Changing a minibinder against a Bacillaceae SHSP domain-containing protein

The target is an SHSP domain-containing protein from Bacillaceae.

Target sequence: MNDDNWLSLMDEWLKNHFLDPLTSVLDETEFRIDVYETDKEFIVEALLTNCQKSSIYLSVNKNVLTIKAMIHDSNLFEEKQRSIEFPVSIDQNPIHAVFANEILEIFIQKEQQQNKKLTSIIDIQFL

Starting binder: FNNVSNYIPMRARLAFEEARYDLRDRAQATVDKLKAGEGSDADVRLAFSLVGEILQLEADFAAQ

Computed backbone of the complex, before any changes:
Amino acid sequence: MNDDNWLSLMDEWLKNHFLDPLTSVLDETEFRIDVYETDKEFIVEALLTNCQKSSIYLSVNKNVLTIKAMIHDSNLFEEKQRSIEFPVSIDQNPIHAVFANEILEIFIQKEQQQNKKLTSIIDIQFL
Amino acid sequence: FNNVSNYIPMRARLAFEEARYDLRDRAQATVDKLKAGEGSDADVRLAFSLVGEILQLEADFAAQ
């Protein structure tokens, strides 16, 4: 084994092994979201690093979920926003949200609750 | 939308990313020290150990 060359190879390996491609401009200008669909639910995750917890606002209008939060960006708090359009209306579906470790997780059940009127307010559990 | 049967929550993915990048930063610092001629035999062993830890962390995460 060439002892003088292994260090250069390891340095190159570290650089190449950790290259990450960009996925969305809005992830950089607003905040990162990921959206998942399982058999039973839609799951939306938002990375709200340095957000003001009291500013987190969730709303649903038909098939659109909107997430707003005041986030410290550079030297200022700015209101950041993302909207997710679903293929079906979700305003009658049970929605649960949990905020912990700078991550907002939103779980939208595909099965609607029988014989129960859902409120328009989405409760966020802070941990 | 990502349609998945094995959903891994963002908390777990971010924890994995944090651990992985911490190991990367420590490995890079050790490599930089060695490139500057400032390292010892212990630093050589540390660099290989940290690369091994990165690979093991990635293997463990992929197996869940």

Every structure described here, and every gain, loss or tie in binding, is a computational estimate rather than a measurement.

Problem 1. The first trial makes P9N, L14W and R20V in the starting binder, our initial baseline. Loop residue Pro9 grazes target Glu45 and Glu105. In the binder's first helix, Leu14 grazes target Arg32, Leu47 and Ile103, while Arg20 rests on target Phe18 and hydrogen-bonds to the His17 backbone. What happens to predicted binding?

Solution. It goes down, and the baseline stays. The variant cannot be placed reliably on the target, so contacts cannot explain the loss or single out a change.

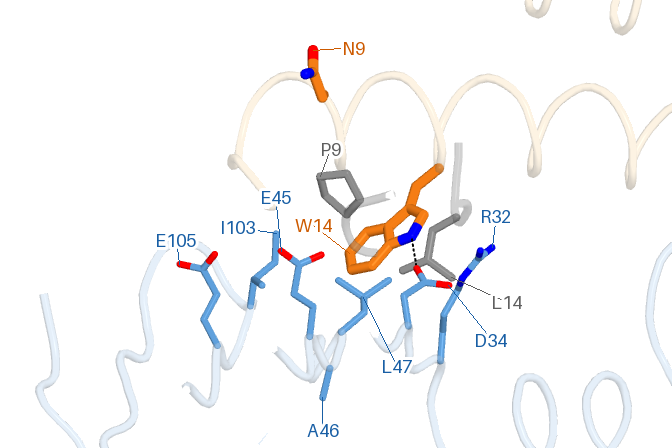
L14W and P9N near target Arg32, Glu45, Leu47 and Ile103, with old side chains gray, new ones orange and target residues blue. Dashes in these pictures mark polar contacts in a single prediction; the text counts only contacts that most of the models share.

Problem 2. This trial combines N2K, R20L and V44T. Binder loop residue Asn2 pairs its backbone with target Val35 and Glu37, Arg20 meets target His17 and Phe18, and Val44, in the second helix, touches target Trp6. Is the variant predicted to bind more strongly or more weakly?

Solution. Neither; it is about on par and is not kept. Lys2 preserves the backbone pairing and Thr44 the ring contact. Leu20 loses the hydrogen bond but still covers target Phe18, suggesting that bond is dispensable.

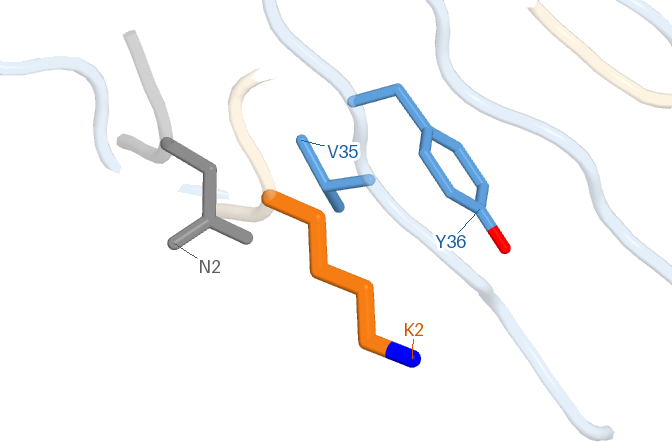
N2K beside target Val35 and Tyr36.

Problem 3. F48Y adds a hydroxyl to a ring in the binder's second helix that lies against target Trp6 and Met10. Is this a predicted upgrade or downgrade?

Solution. It is a sideways move, and the baseline stands. Tyr48 touches the same residues, so the shared ring probably does the work.

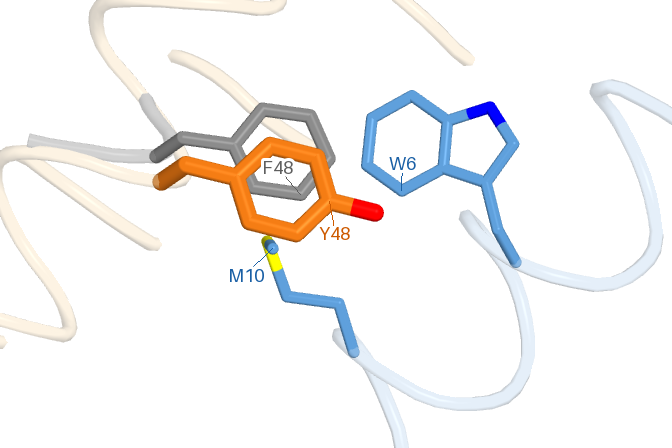
F48Y with target Trp6 and Met10.

Problem 4. R26Q changes a first-helix residue with no lasting target contact, and V44T changes the valine against target Trp6. Is the pair neutral for predicted binding?

Solution. Yes, and neither is retained. Gln26 also stays clear of the target. Thr44 keeps the contact, plausibly because threonine has much the same branched shape as valine.

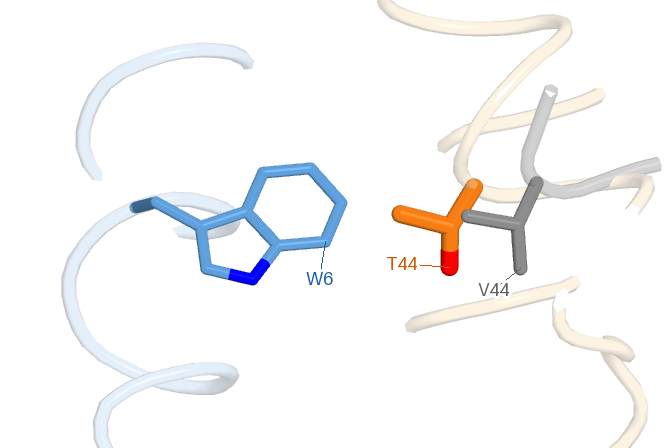
V44T next to target Trp6.

Problem 5. R13K alters the first helix, where Arg13 forms salt bridges with target Asp34 and Glu45, leans on and hydrogen-bonds to target Tyr36, and sits near the target's positive Arg32. Would it help or hurt?

Solution. It is predicted to help, and becomes the baseline. Lys13 keeps the Asp34 bridge and Tyr36 hydrogen bond but gives up Glu45. Binder Ile8 gains a backbone hydrogen bond to Tyr36 and binder Met10 reaches target Ile33, while binder Val4 loses its contacts. The slimmer cation may let its neighbors settle better against the target's strands.

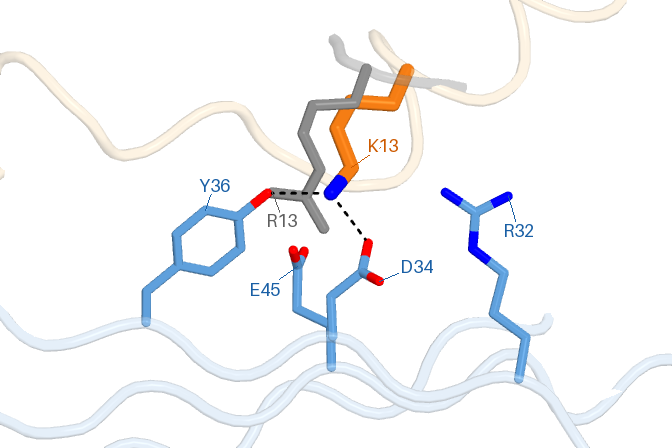
R13K among target Arg32, Asp34, Tyr36 and Glu45.

Problem 6. E17R reverses the charge of a first-helix glutamate that forms a salt bridge with target Arg32. What happens to binding?

Solution. It is predicted to fall sharply, so Glu17 stays. Arg17 puts a positive charge beside target Arg32, already close to binder Lys13, and the contacts just gained by binder Ile8 and Met10 disappear. Turning attraction into repulsion is the likely cause.

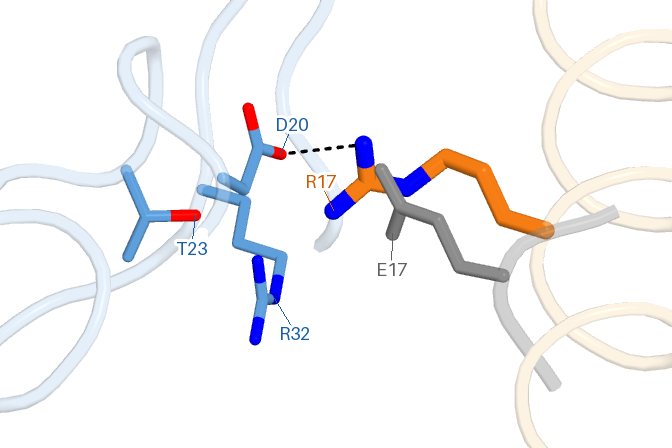
E17R near target Asp20, Thr23 and Arg32.

Problem 7. K13R replaces the lysine bonded to target Asp34 and Tyr36, and V44T the valine on target Trp6. Is this a stronger or weaker binder than the baseline?

Solution. Weaker, by prediction, and it is dropped. Arg13 regains target Glu45 and binder Val4 reconnects, but binder Ile8 loses its hydrogen bond and binder Met10 leaves target Ile33. Thr44 keeps its contact and is tolerated in earlier trials, so arginine is the likely culprit despite its extra salt bridge.

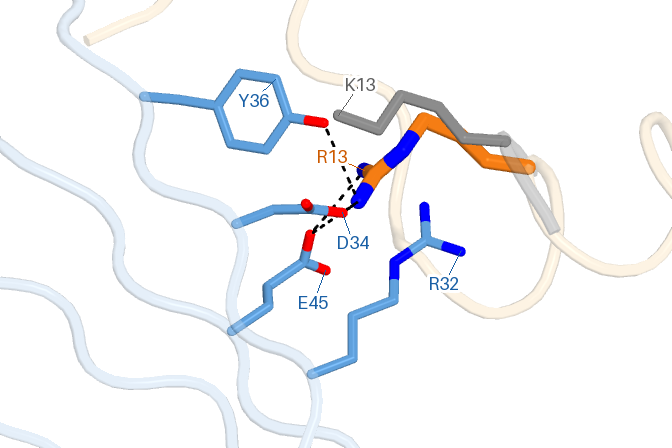
K13R with target Arg32, Asp34, Tyr36 and Glu45.

Problem 8. This trial pairs N2H with M10K. Binder Asn2 now has no regular partner, whereas Met10, in the first helix, nestles among target Ile33, Asp34, Glu45, Leu47 and Ile103. Is the variant an upgrade or a downgrade?

Solution. It is a large predicted downgrade, with no dependable bound arrangement, and is discarded. Burying lysine's charge in a partly hydrophobic pocket probably costs more than the nearby acids repay, though neither change is tested alone.

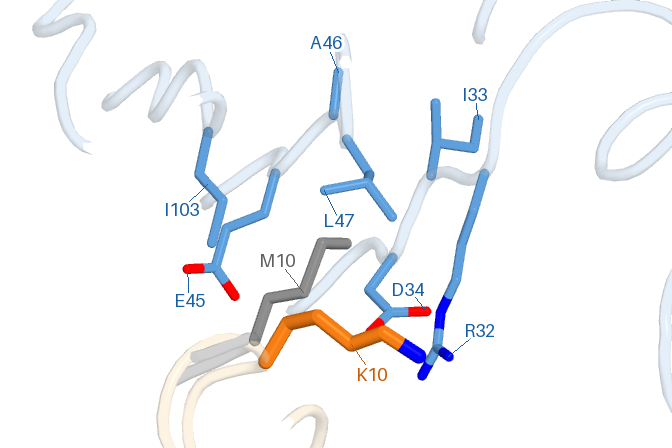
M10K, overlaid on the earlier design's pose, among target Ile33, Asp34, Glu45, Leu47 and Ile103.

Problem 9. N3P and N6H replace two asparagines in the binder's opening loop, neither in steady contact with the target. Are these changes neutral for binding?

Solution. No, together they are predicted to be beneficial, and both enter the baseline. Pro3 lies against target Val35, Tyr36 and Glu37, while His6 only brushes Tyr36. Binder Val4 now pairs its backbone with target Val35 and Glu37. Proline may stiffen the loop in a shape suited to this strand, but its share cannot be separated from histidine's.

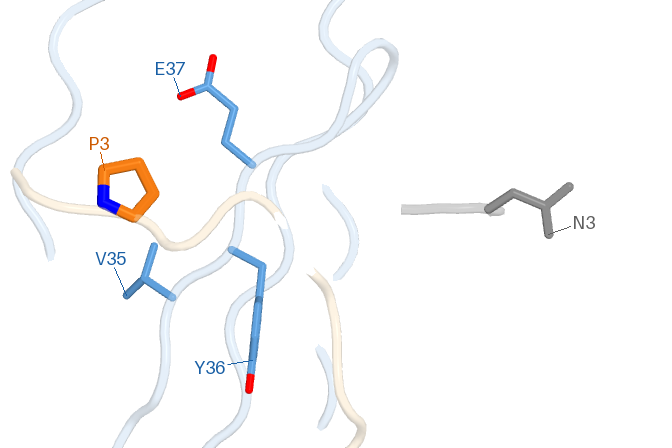
N3P beside target Val35, Tyr36 and Glu37, with the earlier binder overlaid on the variant's pose.

Problem 10. Consider K13R, A27F and D41V. Lys13 bonds to target Asp34 and Tyr36, first-helix Ala27 touches target Leu14, and second-helix Asp41 has no lasting partner. Would the set help or hurt?

Solution. It is predicted to hurt badly and is rejected. Arg13 adds the bridge to target Glu45, and Val41 stays off the interface. Phe27 touches target Met10 and Leu14, while binder Val31 loses target Leu7 and Met10. The bulky ring may crowd its neighbor, compounding the arginine penalty, but the blame cannot be divided.

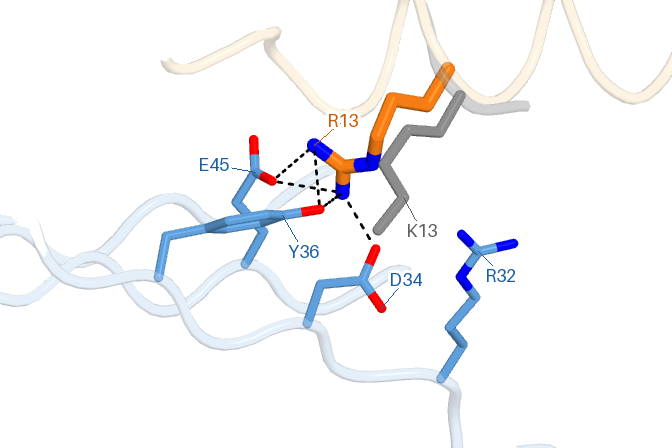
K13R facing target Arg32, Asp34, Tyr36 and Glu45.

Problem 11. Here K13R comes with R20W and F48V. On the target, the old lysine holds Asp34 and Tyr36, the arginine His17 and Phe18, and the phenylalanine Trp6 and Met10. What happens to predicted binding?

Solution. It drops, leaving the baseline in place. Arg13 keeps lysine's partners and Trp20 spreads over target His17, Phe18 and Leu19, but Val48 scarcely reaches the target. The binder's loop also loses hydrogen bonds to target Glu37 and Glu45. These losses may outweigh whatever tryptophan adds.

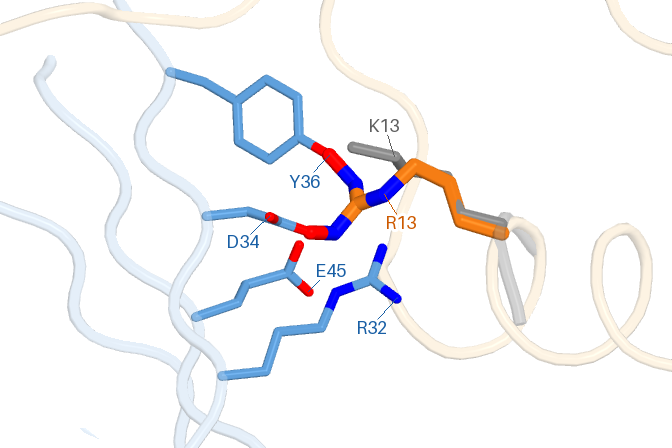
K13R alongside target Arg32, Asp34, Tyr36 and Glu45.

Problem 12. This trial makes R20L, V44T and A47I. Arg20 meets target His17 and Phe18, Val44 meets target Trp6, and second-helix Ala47 meets target Met10. Is predicted binding stronger or weaker?

Solution. Neither; it roughly matches the baseline, which stays. Leu20 keeps target Phe18, Thr44 keeps Trp6, and Ile47 spans target Trp6 and Met10. Binder Tyr21 and Val31 each lose some packing, which may cancel the gain.

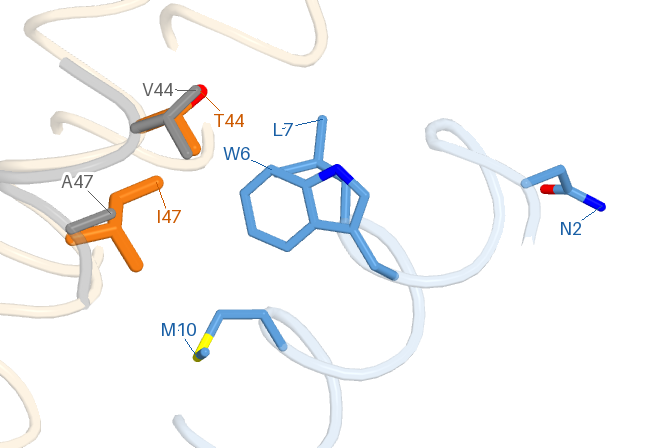
A47I and V44T near target Trp6, Leu7 and Met10.

Problem 13. Y7R is paired with A47I. Binder loop residue Tyr7 lies on target Tyr36 and Ile43 and hydrogen-bonds to target Glu45 and Glu105; Ala47 touches target Met10. Is this an upgrade or a downgrade?

Solution. The prediction is a sideways move, and the pair is not adopted. Arg7 keeps tyrosine's packing and forms salt bridges with both glutamates, while Ile47 adds target Trp6. Binder Val31 loses target Leu7 and binder Phe48 loses target Met10, possibly offsetting those additions.

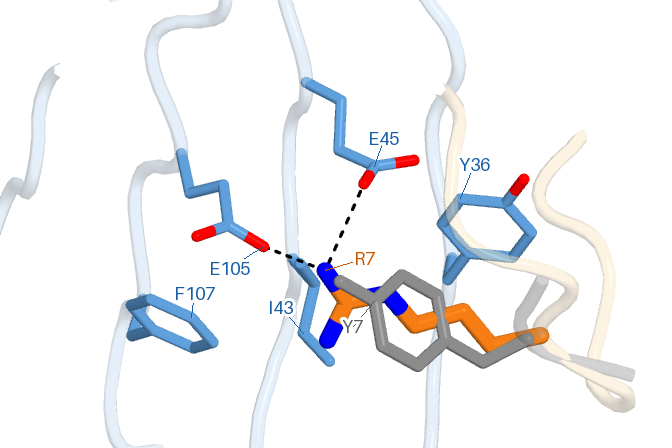
Y7R among target Tyr36, Ile43, Glu45 and Glu105.

Problem 14. Now Y7R, R20L and A47I come together. They replace the tyrosine beside target Glu45 and Glu105, the arginine on target His17 and Phe18, and the alanine on target Met10. Is the combination neutral?

Solution. No, it is computed to be beneficial, and all three join the baseline. Arg7 bridges both glutamates, Leu20 covers target Phe18, and Ile47 rests on target Met10. Binder Glu17 picks up target Pro21, and binder Gln28 picks up target Leu14. Matching a cation to acids and hydrocarbons to nonpolar patches makes chemical sense. Only R20L separates this variant from the last, yet it also appears in neutral trials, so the benefit seems to depend on the combination.

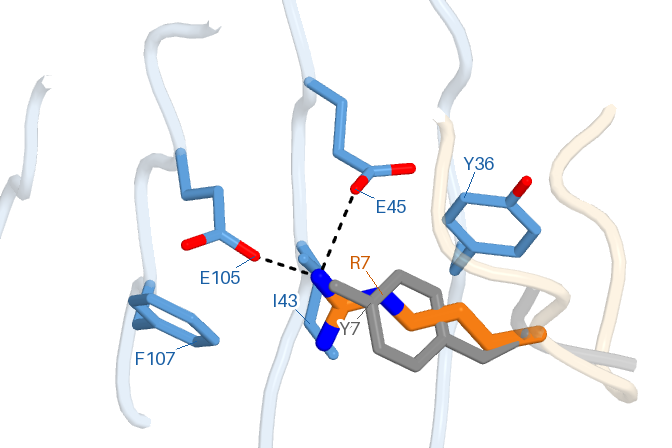
Y7R with target Tyr36, Ile43, Glu45, Glu105 and Phe107.

Problem 15. R7Y, K13R and I47A restore starting residues. Arg7 currently bridges target Glu45 and Glu105, Lys13 bonds to target Asp34 and Tyr36, and Ile47 touches target Met10. Would reverting help or hurt?

Solution. It would hurt predicted binding greatly, so the baseline holds. Tyr7 hydrogen-bonds to Glu105 in place of the salt bridges, Arg13 bridges to Glu45, and Ala47 hardly reaches target Met10. Lost charge pairing and thinner packing probably add to the penalty already seen for Arg13.

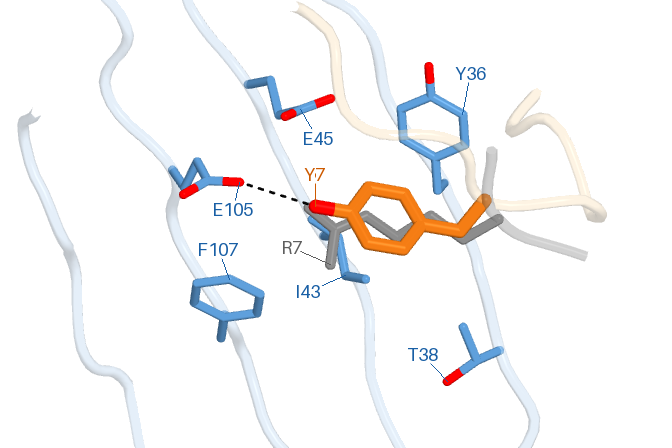
R7Y near target Tyr36, Ile43, Glu45 and Glu105.

Problem 16. K35N shortens a first-helix lysine that lies along target Leu7 and forms a salt bridge with target Asp11. What happens to binding?

Solution. It is expected to go down, and Lys35 is kept. Asn35 still touches Leu7, but being uncharged it cannot form the bridge, which likely explains the decline.

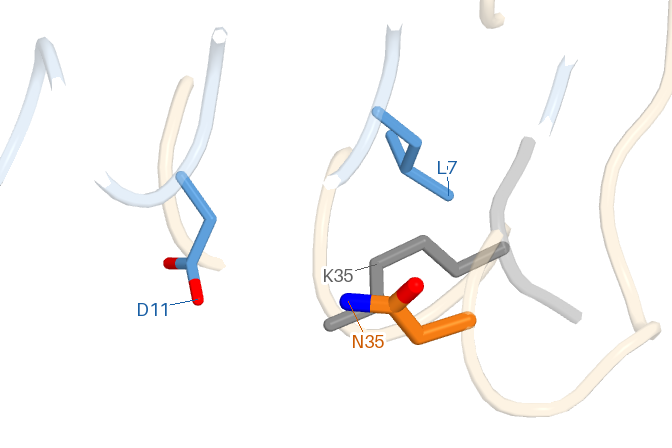
K35N beside target Leu7 and Asp11.

Problem 17. I8M changes a binder loop residue whose backbone hydrogen-bonds to target Tyr36. Is the variant a stronger or weaker binder?

Solution. Much weaker, by prediction, so Ile8 stays. Met8 keeps that bond, though binder Met10 loses its backbone hydrogen bond to target Glu45. The contacts do not readily explain so large a drop; branched isoleucine may help hold the loop's shape.

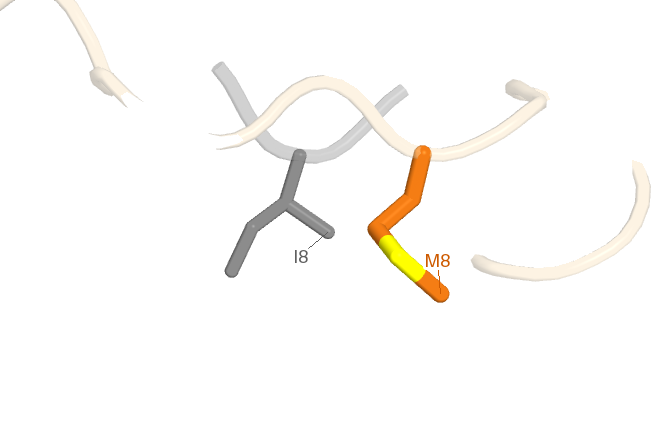
I8M, with no target residue near enough to be drawn.

The best design comes from trial 14. It carries N3P, N6H, Y7R, R13K, R20L and A47I, has a confidently modelled interface, and is predicted to bind far better than the start.

Final binder: FNPVSHRIPMRAKLAFEEALYDLRDRAQATVDKLKAGEGSDADVRLIFSLVGEILQLEADFAAQ

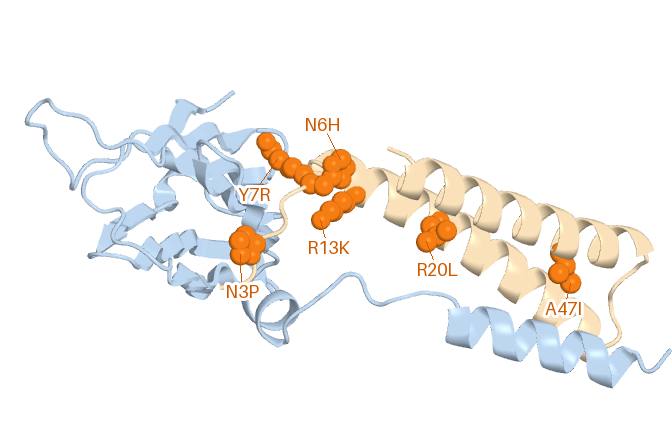
The final complex, with the target pale blue, the binder pale orange and side chains that differ from the start as orange spheres.

Along the target's strands, the predictions favor a well-shaped binder loop: nonpolar packing from Phe1 and Pro3, backbone hydrogen bonds from Val4 and Ile8, and Arg7 facing target Glu45 and Glu105. In the adjoining helix, they favor hydrophobic Met10 in the pocket by target Leu47 and Ile103, Lys13 opposite target Asp34, and acidic Glu17 opposite target Arg32.

Along the target's helical stretch, from Trp6 to the neighboring Phe18, they favor a mostly nonpolar binder face of Leu20, Ala27, Val31, Ile47, Phe48, Val51, Ile54 and Leu55, with Lys35 pairing with target Asp11. Binder position 44 tolerates threonine and position 48 tyrosine, while Arg7, Leu20 and Ile47 show their advantage together.

The predictions argue against arginine at binder positions 13 and 17, methionine at 8, and removing the charge at 35. Less certainly, since these changes come in groups, they also disfavor lysine at 10, a bulky ring at 27 and a small side chain at 48.